# A minibinder against glutamate-ammonia-ligase adenylyltransferase

The surface this binder covers on glutamate-ammonia-ligase adenylyltransferase, from Pseudomonadota, is a mostly helical patch with a nonpolar centre. Arginines line one edge, and glutamine, threonine and glutamate mark the other. All structures and changes in binding described here are predicted, not measured.

The target segment: MIAHPEWLTELESQPPQADEWQHYAAWLQEALCNVSDEAGLMRELRLFRRRIMVRIAWAQTLALVTEESILQQLSYLAETLIVAARDWLYDACCREWERRAMRRAKRNRC

The starting binder, 89 residues long: MSEADEFMFAMLERLRDKLKKGSTSYSSIITELGITLNVVRDDSDSKEVVEMFIDIIKDAIEKHKDNKGFVDAAKIMLKEAEKYLKSLE

The predicted pose of the binder on its target:
């Protein structure tokens, strides 16, 4: 079920452009900025992929961009999702190790 | 009919027209069918939308039946679309 009528409004107000893949990372980071756990990460990554796929389908349907651009957008979407997932998980892992180290340091002096 | 269903039907009508004219390469057709499958499966809950897409895939398989690679890829997508249709019942 499509539960995101705003995506269709967005297509009309912000029509797909051939070069919009340059903005995927920034758009995804906006969606991820308040995500605090891995379940939220997976949910937001899935939603972002669905949102961009709707835009790609519309651009293809209306022949707004070339077939080469469509393939480029698909490739950049996949890369953007992978990089964002890797970076988020890596940062979460680093923060957990820092918290463990700080707890040990506090306990040692008192 | 919802605005989402209107979007889906418009997309499918254009896809059908492109495939009927027969000027598109096999790789381009597979790419377009794949994009369409992802959007229909993830963003439509209309049986009528999914049934129309299934008919489009079946017509494409018949038209290109001499190309085994195309038929094999299209049958995978057909199976996924049929599985999704059953989940809506």
């Amino acid at each position: 079920m499509i539960a995101h009528p705003e995506w269709l409004t967005e297509l009309e107000s912000q029509p797909p452009q051939a070069d919009e893949w340059q903005h995927y990372a920034a758009w995804l980071q906006e969606a991820l900025c308040n995500v605090s756990d891995e379940a939220g990460l997976m949910r937001e990554l899935r939603l972002f992929r669905r949102r961009i796929m709707v835009r790609i389908a519309w651009a293809q349907t209306l022949a707004l961009v070339t077939e080469e651009s469509i393939l480029q957008q698909l490739s950049y979407l996949a890369e953007t999702l992978i990089v964002a997932a890797r970076d988020w998980l890596y940062d979460a892992c680093c923060r957990e190790w820092e918290r463990r180290a700080m707890r040990r340091a506090k306990r040692n002096r008192c | 009919m919802s605005e989402a269903d209107e979007f889906m039907f418009a997309m499918l009508e254009r896809l059908r027209d492109k495939l009927k004219k027969g000027s598109t390469s096999y790789s381009s057709i597979i790419t377009e069918l794949g994009i369409t499958l992802n959007v229909v499966r993830d963003d439509s809950d209309s049986k009528e939308v999914v049934e129309m897409f299934i008919d489009i895939i079946k017509d494409a398989i018949e038209k290109h039946k001499d190309n085994k690679g195309f038929v094999d890829a299209a049958k995978i997508m057909l199976k996924e679309a049929e599985k999704y249709l059953k989940s809506l019942e």

From the binder's first helix, Phe7 rests against target Leu8, Leu11, Val54 and Trp58. From its second, Ile35 and Val39 cover the area around target Met53, while binder Asp42 and Asp43 form salt bridges with target Arg49 and Arg50, respectively. Each variant is made from, and compared with, the best design so far, initially this one.

## p.Phe7Met/p.Arg14His

Predicted engagement of the target by this variant wanes sharply, and the edits are discarded. Binder Met7 keeps the ring's contacts with target Leu8, Leu11 and Trp58 but loses Val54. Binder His14 lies against target Thr61 and Leu62, as the arginine does. These modest differences hardly explain so large a decline, and neither edit can be singled out.

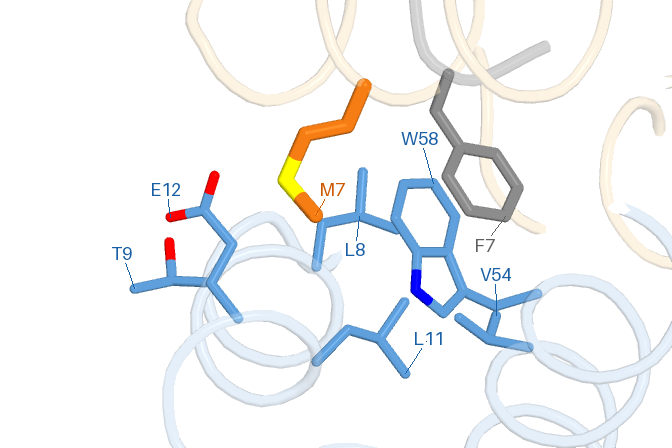
Binder edit p.Phe7Met, with the old side chain gray, the new one orange and target residues including Leu8, Leu11, Val54 and Trp58 blue. The close-ups each come from a single predicted structure, whose polar contacts are dashed; some don't hold up in repeat predictions, and the text doesn't count them.

## p.Ser28Asn/p.Asp42Pro

Of the two, the starting design and this variant, the better predicted binder is by far the starting design. There, binder Ser28 hydrogen-bonds to target Glu67, and binder Asp42 pairs with target Arg49. The variant cannot be placed reliably on the target. Proline removes a negative charge and a backbone hydrogen-bond donor, so it plausibly costs the salt bridge and disturbs the second helix.

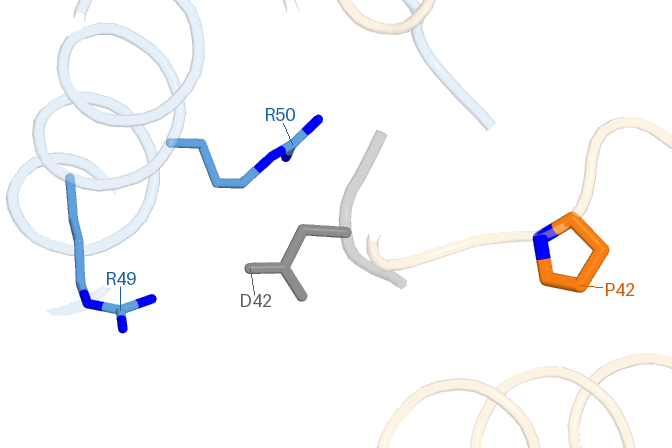
Binder edit p.Asp42Pro beside target Arg49 and Arg50, with the variant superposed on the earlier design's pose.

## p.Glu3Trp/p.Asn38Asp/p.Asp45Asn

Binding with these edits is predicted to worsen greatly, so none is kept. Binder Asp38 turns a hydrogen bond to target Arg49 into a salt bridge, while binder positions 3 and 45 still touch target Leu8 and Met1, respectively. The contacts leave the loss unexplained, but an added charge pair is evidently no guarantee of improvement.

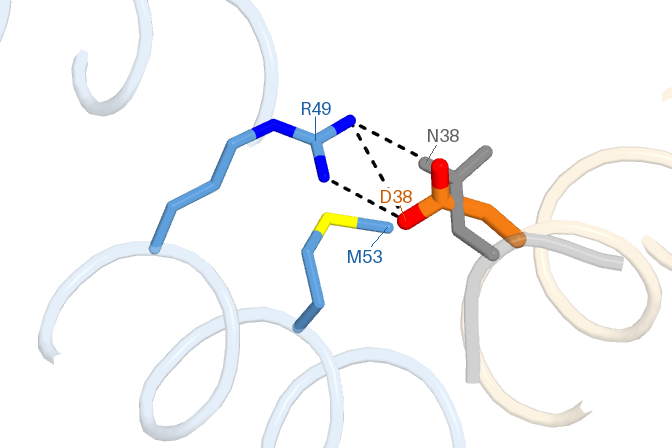
Binder edit p.Asn38Asp with target Arg49 and Met53.

## p.Phe7Met/p.Asp43Asn

Modelled engagement by this variant falls steeply, and the starting design stands. Binder Met7 loses touch with target Leu11. Binder Asn43 gives up target Ile2 and offers Arg50 a hydrogen bond in place of a salt bridge. Removing the acid beside that arginine is a plausible cost, though it is not tested alone.

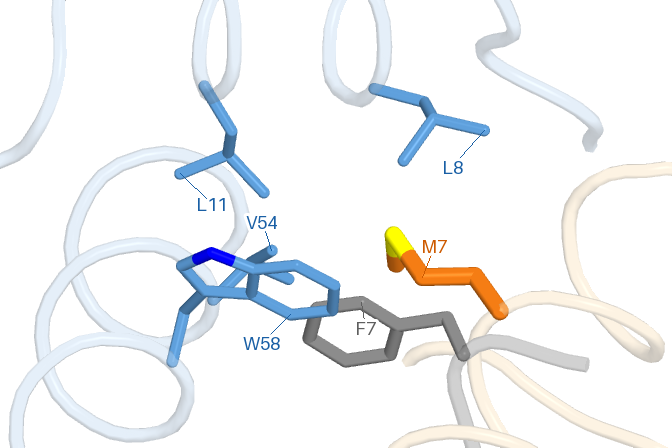
Binder edit p.Phe7Met among target Leu8, Leu11, Val54 and Trp58.

## p.Thr31Leu/p.Asp45Ile

Between the starting design and this variant, prediction strongly favors the starting design. Its Thr31 grazes target Leu71 and Leu74, and its loop residue Asp45 rests on target Met1. Nonpolar replacements might seem to suit such neighbours, yet the variant finds no dependable binding position, leaving no new contacts to explain why.

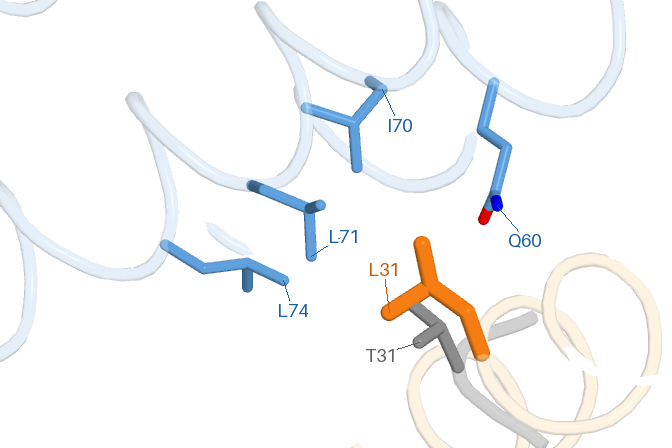
Binder edit p.Thr31Leu near target Gln60, Ile70, Leu71 and Leu74.

## p.Phe7Tyr/p.Thr24Ala

Computed binding with this pair worsens greatly, and it is dropped. The variant's placement is uncertain. Tyrosine adds a hydroxyl to a ring surrounded by target Leu8, Leu11, Val54 and Trp58, where it may lack room or a polar partner. Binder Thr24 has no lasting target contact to lose, although replacing it could affect its loop.

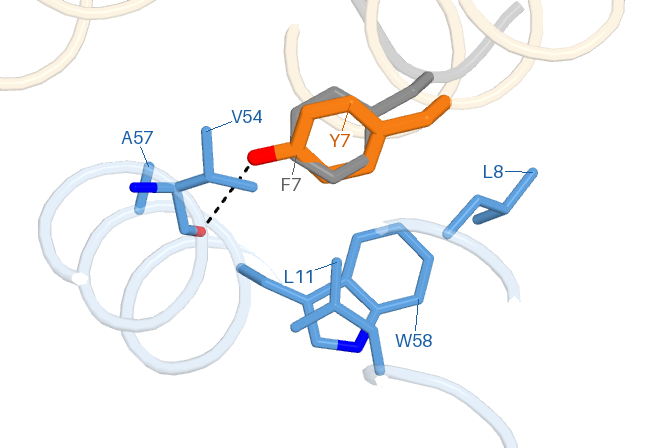
Binder edit p.Phe7Tyr with target Leu8, Leu11, Val54, Ala57 and Trp58.

## p.Lys18His/p.Glu32Gln/p.Asp43Glu

Predicted engagement by this variant intensifies, and all three edits are carried forward. Binder Glu43, a methylene longer than aspartate, keeps the salt bridge to target Arg50, adds packing against Arg50 and Val54, and makes backbone-to-backbone hydrogen bonds with target Met1 and Ile2.

Across the patch, binder His18 loses the lysine's hydrogen bond to the backbone of target Gln60. That glutamine instead bonds with binder Thr36 and shares a backbone hydrogen bond with binder Gln32. A closer fit at either edge could account for the gain.

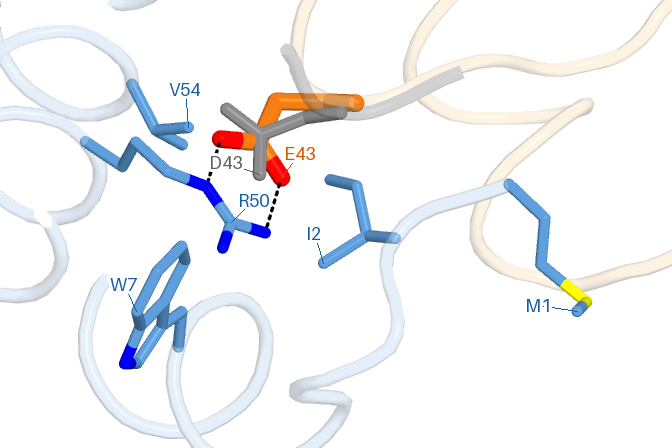
Binder edit p.Asp43Glu with target Met1, Ile2, Trp7, Arg50 and Val54.

## p.Thr31Arg/p.Ser44Thr

Of the two, the best design so far and this variant, the better predicted binder is the variant, which takes over. Binder Arg31 lies against target Leu71 and Leu74, which threonine only brushes. Arginine can cover a nonpolar surface with its methylene chain while leaving its charged tip exposed. Binder Thr44, like serine, scarcely reaches target Met1. The first helix also adjusts, with binder Met11 and Arg14 meeting target Trp58 and Arg14 hydrogen-bonding to target Thr61, so the benefit may be spread over several sites.

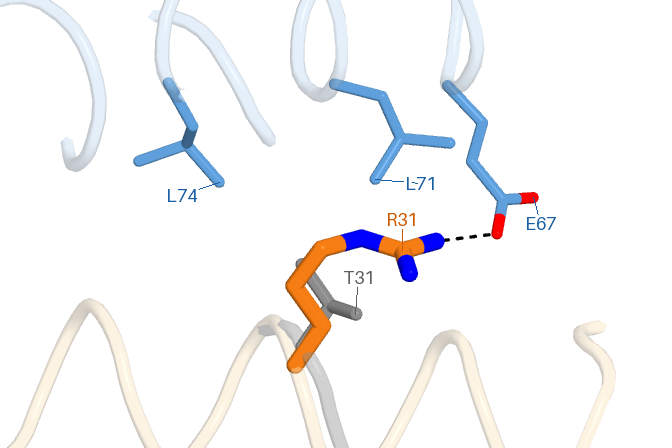
Binder edit p.Thr31Arg beside target Glu67, Leu71 and Leu74.

## p.Leu15Val/p.Arg31Lys

Binding with these edits is expected to worsen greatly, and both are rejected. Binder Lys31 retains the charge and the contact with target Leu71 but loses Leu74. Binder Val15, like leucine, is marginal to the interface, yet binder Met11 and Arg14 come away from target Trp58. Poorer nonpolar coverage by both helices may be responsible.

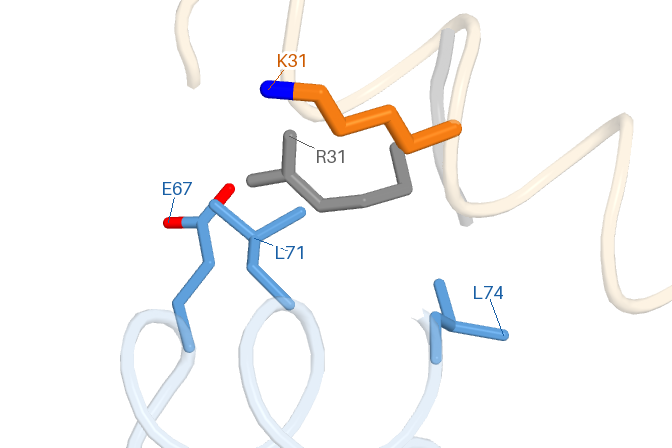
Binder edit p.Arg31Lys with target Glu67, Leu71 and Leu74.

## p.Leu15Ile/p.Glu43Asp

Computed engagement by this variant wanes, leaving the best design so far in place. Binder Asp43 still pairs with target Arg50 but lacks the glutamate's packing and its backbone bonds to target Met1 and Ile2, suggesting that length matters as well as charge. Binder Ile15 settles against target Thr61, while binder Met11 and Arg14 again leave target Trp58, which may also contribute.

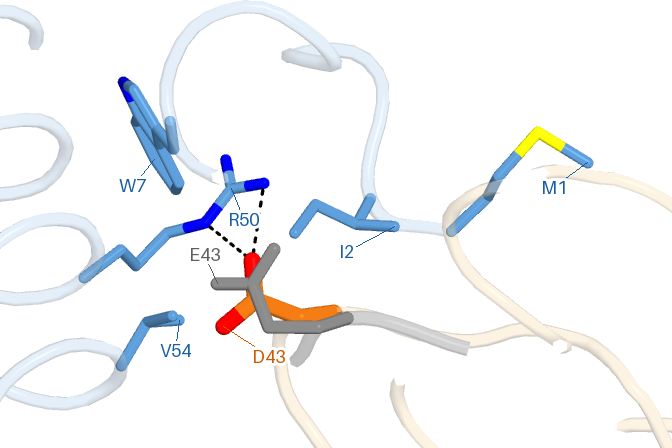
Binder edit p.Glu43Asp near target Met1, Ile2, Arg50 and Val54.

## p.Ala4Val/p.Leu15Met/p.Arg31Lys

Set against this variant, the best design so far remains the better predicted binder. Binder position 4 trades target Met1 and Ile2 for Pro5, binder Met15 only skims target Thr61, and binder Lys31 again misses target Leu74. Binder Arg14 and Gln32 also lose their hydrogen bonds to target Thr61 and Gln60. The decline may be the sum of these scattered losses.

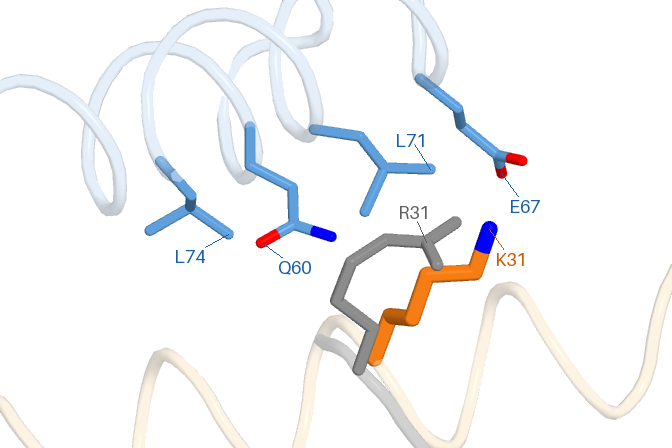
Binder edit p.Arg31Lys near target Gln60, Glu67, Leu71 and Leu74.

## p.Arg14Val/p.Ser28Phe/p.Asn38Thr

Modelled binding with these edits worsens, and they are set aside. Binder Val14 touches target Thr61 and Leu62 but neither bonds to Thr61 nor reaches Trp58. Binder Phe28 leans on target Glu67 without the serine's hydrogen bond, and binder Thr38 keeps target Met53 but loses the bond to Arg49. Each edit thus sacrifices a polar link, which the remaining packing apparently does not repay.

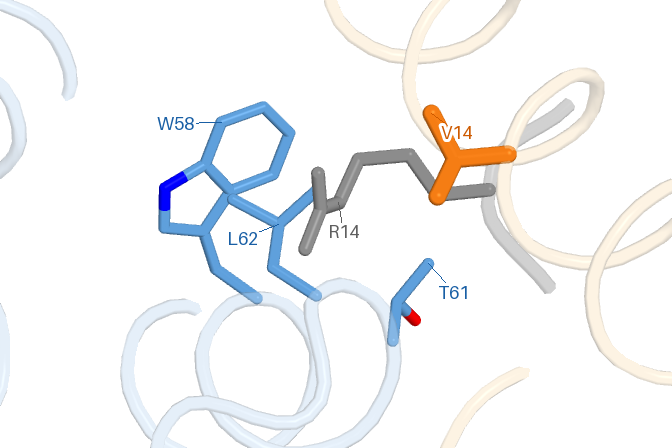
Binder edit p.Arg14Val with target Trp58, Thr61 and Leu62.

## p.Ser28Asp/p.Gln32Asn

Engagement by this variant is predicted to intensify, making it the best design so far. Binder Asn32 preserves the glutamine's backbone bond and packing with target Gln60 and adds hydrogen bonds to both Gln60 and Glu67. Binder His18 now bonds to target Glu67 too. Binder Asp28, however, replaces a hydrogen bond to that glutamate with a nearby like charge. The richer polar network may outweigh the repulsion, although the two edits cannot be separated.

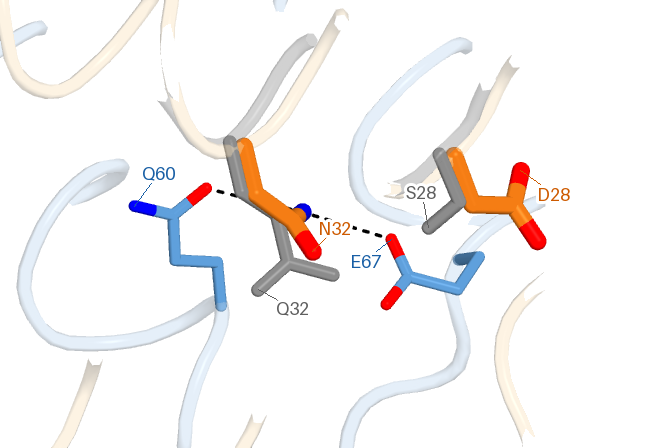
Binder edits p.Ser28Asp/p.Gln32Asn beside target Gln60 and Glu67.

## p.Phe7Met/p.Arg14Asn/p.Asn38Gln

Of the two, this variant and the best design so far, the latter is expected to bind better and is retained. Binder Met7 holds target Leu8 and Trp58 but loses Met1, Leu11 and Val54. Binder Asn14 forfeits the arginine's contact with target Trp58 and its bond to Thr61. Since binder Gln38 reproduces the asparagine's contacts, the first helix is the likelier source of the loss.

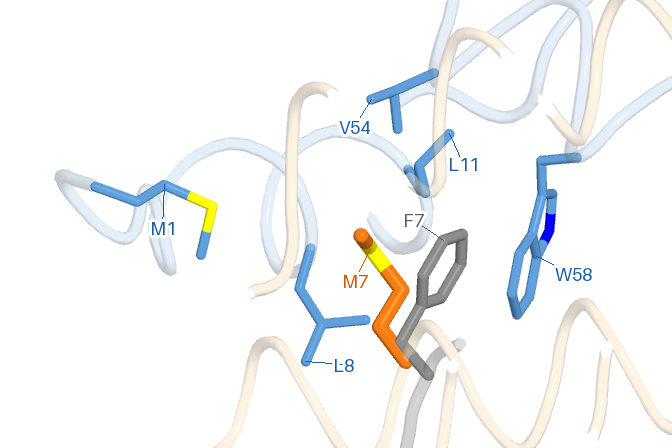
Binder edit p.Phe7Met with target Met1, Leu8, Leu11, Val54 and Trp58.

## p.Arg14Lys/p.Asn32His

Predicted binding with this pair worsens, so neither edit is adopted. Binder Lys14 leaves target Trp58 and Thr61 for Leu62, suggesting that positive charge alone cannot reproduce arginine's fit. Binder His32 keeps the backbone bond with target Gln60 and a bond to Glu67, but the additional bond to Gln60 disappears, as does the link from binder His18 to target Glu67.

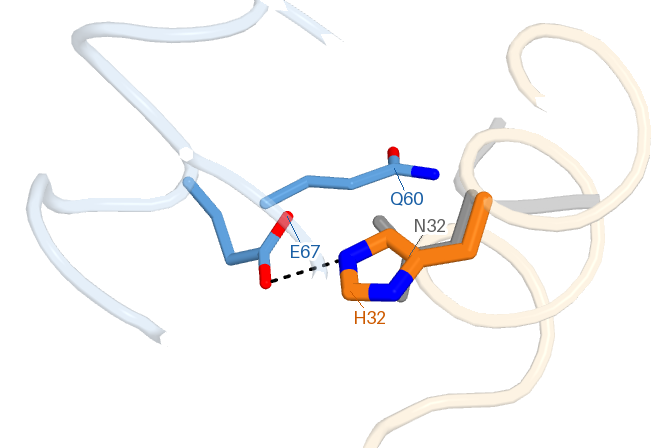
Binder edit p.Asn32His with target Gln60 and Glu67.

## p.Phe7Met/p.Asn38Gln

Predicted engagement by this variant persists essentially unchanged, and the best design so far stays. Binder Met7 loses target Met1 and Val54 but covers Leu8, Leu11 and Trp58. Binder Gln38 still bonds to target Arg49 and touches Met53. A flexible nonpolar chain therefore seems able to replace the ring in this setting. The same pair fares worse when joined by p.Arg14Asn, which points to the value of binder Arg14.

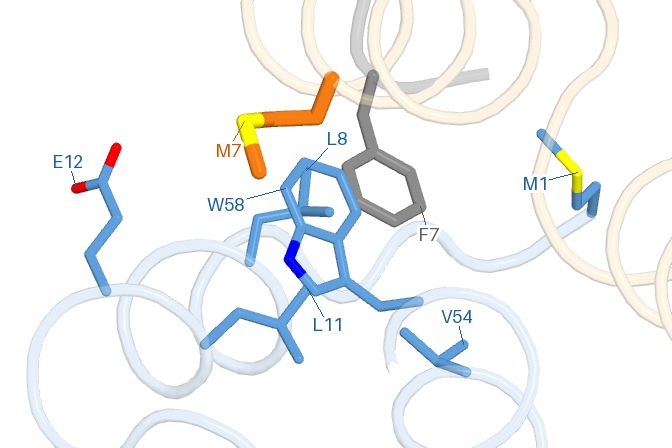
Binder edit p.Phe7Met among target residues including Met1, Leu8, Leu11, Val54 and Trp58.

## p.Glu43Lys/p.Asp45Asn

Between this variant and the best design so far, the latter is much the better predicted binder and keeps its place. No trustworthy bound arrangement emerges for the variant. Binder Lys43 puts a positive charge where glutamate pairs with target Arg50, so repulsion is a reasonable inference. Binder Asp45 only brushes target Ile2, but neutralizing it removes further negative charge from this end of the binder.

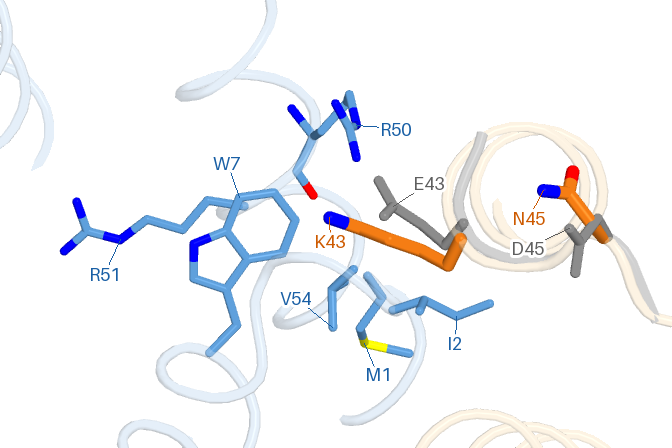
Binder edits p.Glu43Lys/p.Asp45Asn, superposed on the earlier design's pose, near target Met1, Ile2, Arg50, Arg51 and Val54.

## p.Phe7Val/p.Asn38Tyr

Computed binding with these edits worsens severely, and both are discarded. The complex is too uncertain to reveal new contacts. At binder position 7, short, branched valine may fail to span target Leu8, Leu11 and Trp58. At binder position 38, tyrosine may be too bulky to take the amide's place beside target Arg49 and Met53.

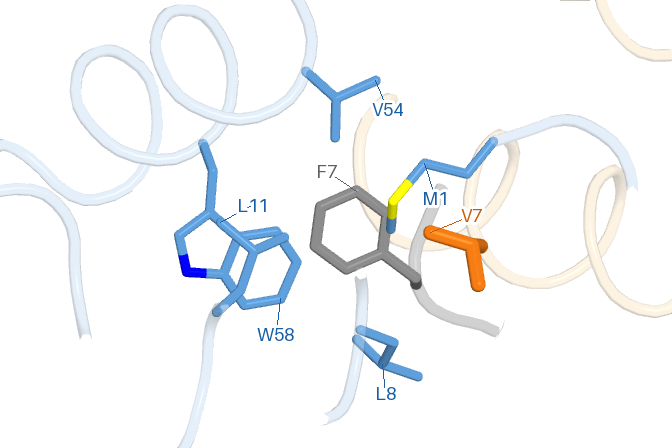
Binder edit p.Phe7Val with target Met1, Leu8, Leu11, Val54 and Trp58.

## p.Ile30Val/p.Asn38Gln

Modelled engagement by this variant persists at about the same level, and the edits are not taken up. Binder position 30 makes no consistent target contact with either side chain. Binder Gln38 again preserves the hydrogen bond to target Arg49 and the contact with Met53, suggesting that either length of amide serves.

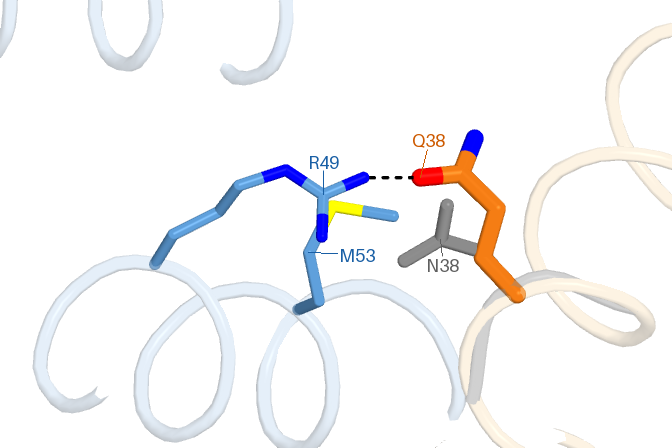
Binder edit p.Asn38Gln beside target Arg49 and Met53.

## The final design: p.Lys18His/p.Ser28Asp/p.Thr31Arg/p.Glu32Asn/p.Asp43Glu/p.Ser44Thr

The best design overall is the one reached with p.Ser28Asp/p.Gln32Asn. It is predicted to bind far better than the starting design, and its interface is modelled with confidence.

Its sequence: MSEADEFMFAMLERLRDHLKKGSTSYSDIIRNLGITLNVVRDETDSKEVVEMFIDIIKDAIEKHKDNKGFVDAAKIMLKEAEKYLKSLE

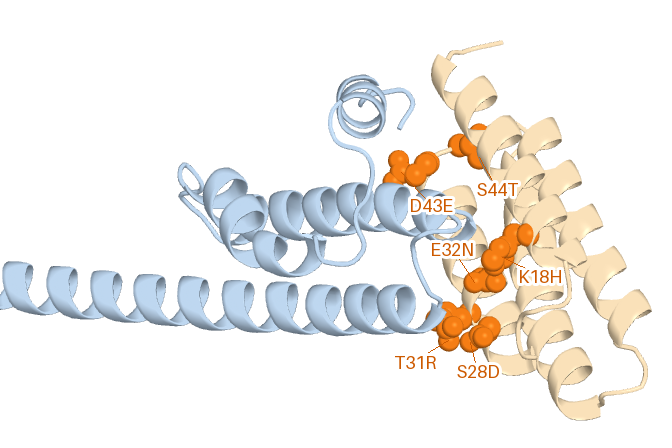
The whole final complex, with the target pale blue, the binder pale orange and the side chains that differ from the start as orange spheres.

## What this target wants from a binder

The predictions favor nonpolar side chains over the centre of the patch. Binder Phe7 covers target Leu8, Leu11, Val54 and Trp58, with methionine tolerated in one setting. Binder Met11, Ile35 and Val39, never edited, cover the stretch from target Met53 to Trp58. Arginine is favored at binder position 14, where it lies on target Trp58 and bonds to Thr61, and at binder position 31, where it covers target Leu71 and Leu74 and, in the final design, pairs with Glu67.

At the basic edge, the favored arrangement sets binder Asp42 against target Arg49, with a neutral amide at binder position 38. Binder Glu43 supplies both the charge for target Arg50 and the length to reach Val54. At the opposite edge, binder His18, Asn32 and Thr36 form a hydrogen-bond network with target Gln60 and Glu67.

The predictions discourage binder variants with proline at 42, a neutral or positive residue at 43, tyrosine or valine at 7, leucine or lysine at 31, or aspartate, threonine or tyrosine at 38. Every variant replacing binder Arg14, Leu15 or Asp45 also fares worse. Because the edits come in combinations, these cautions are inferences, but together they suggest that a side chain's reach and shape need preserving along with its charge.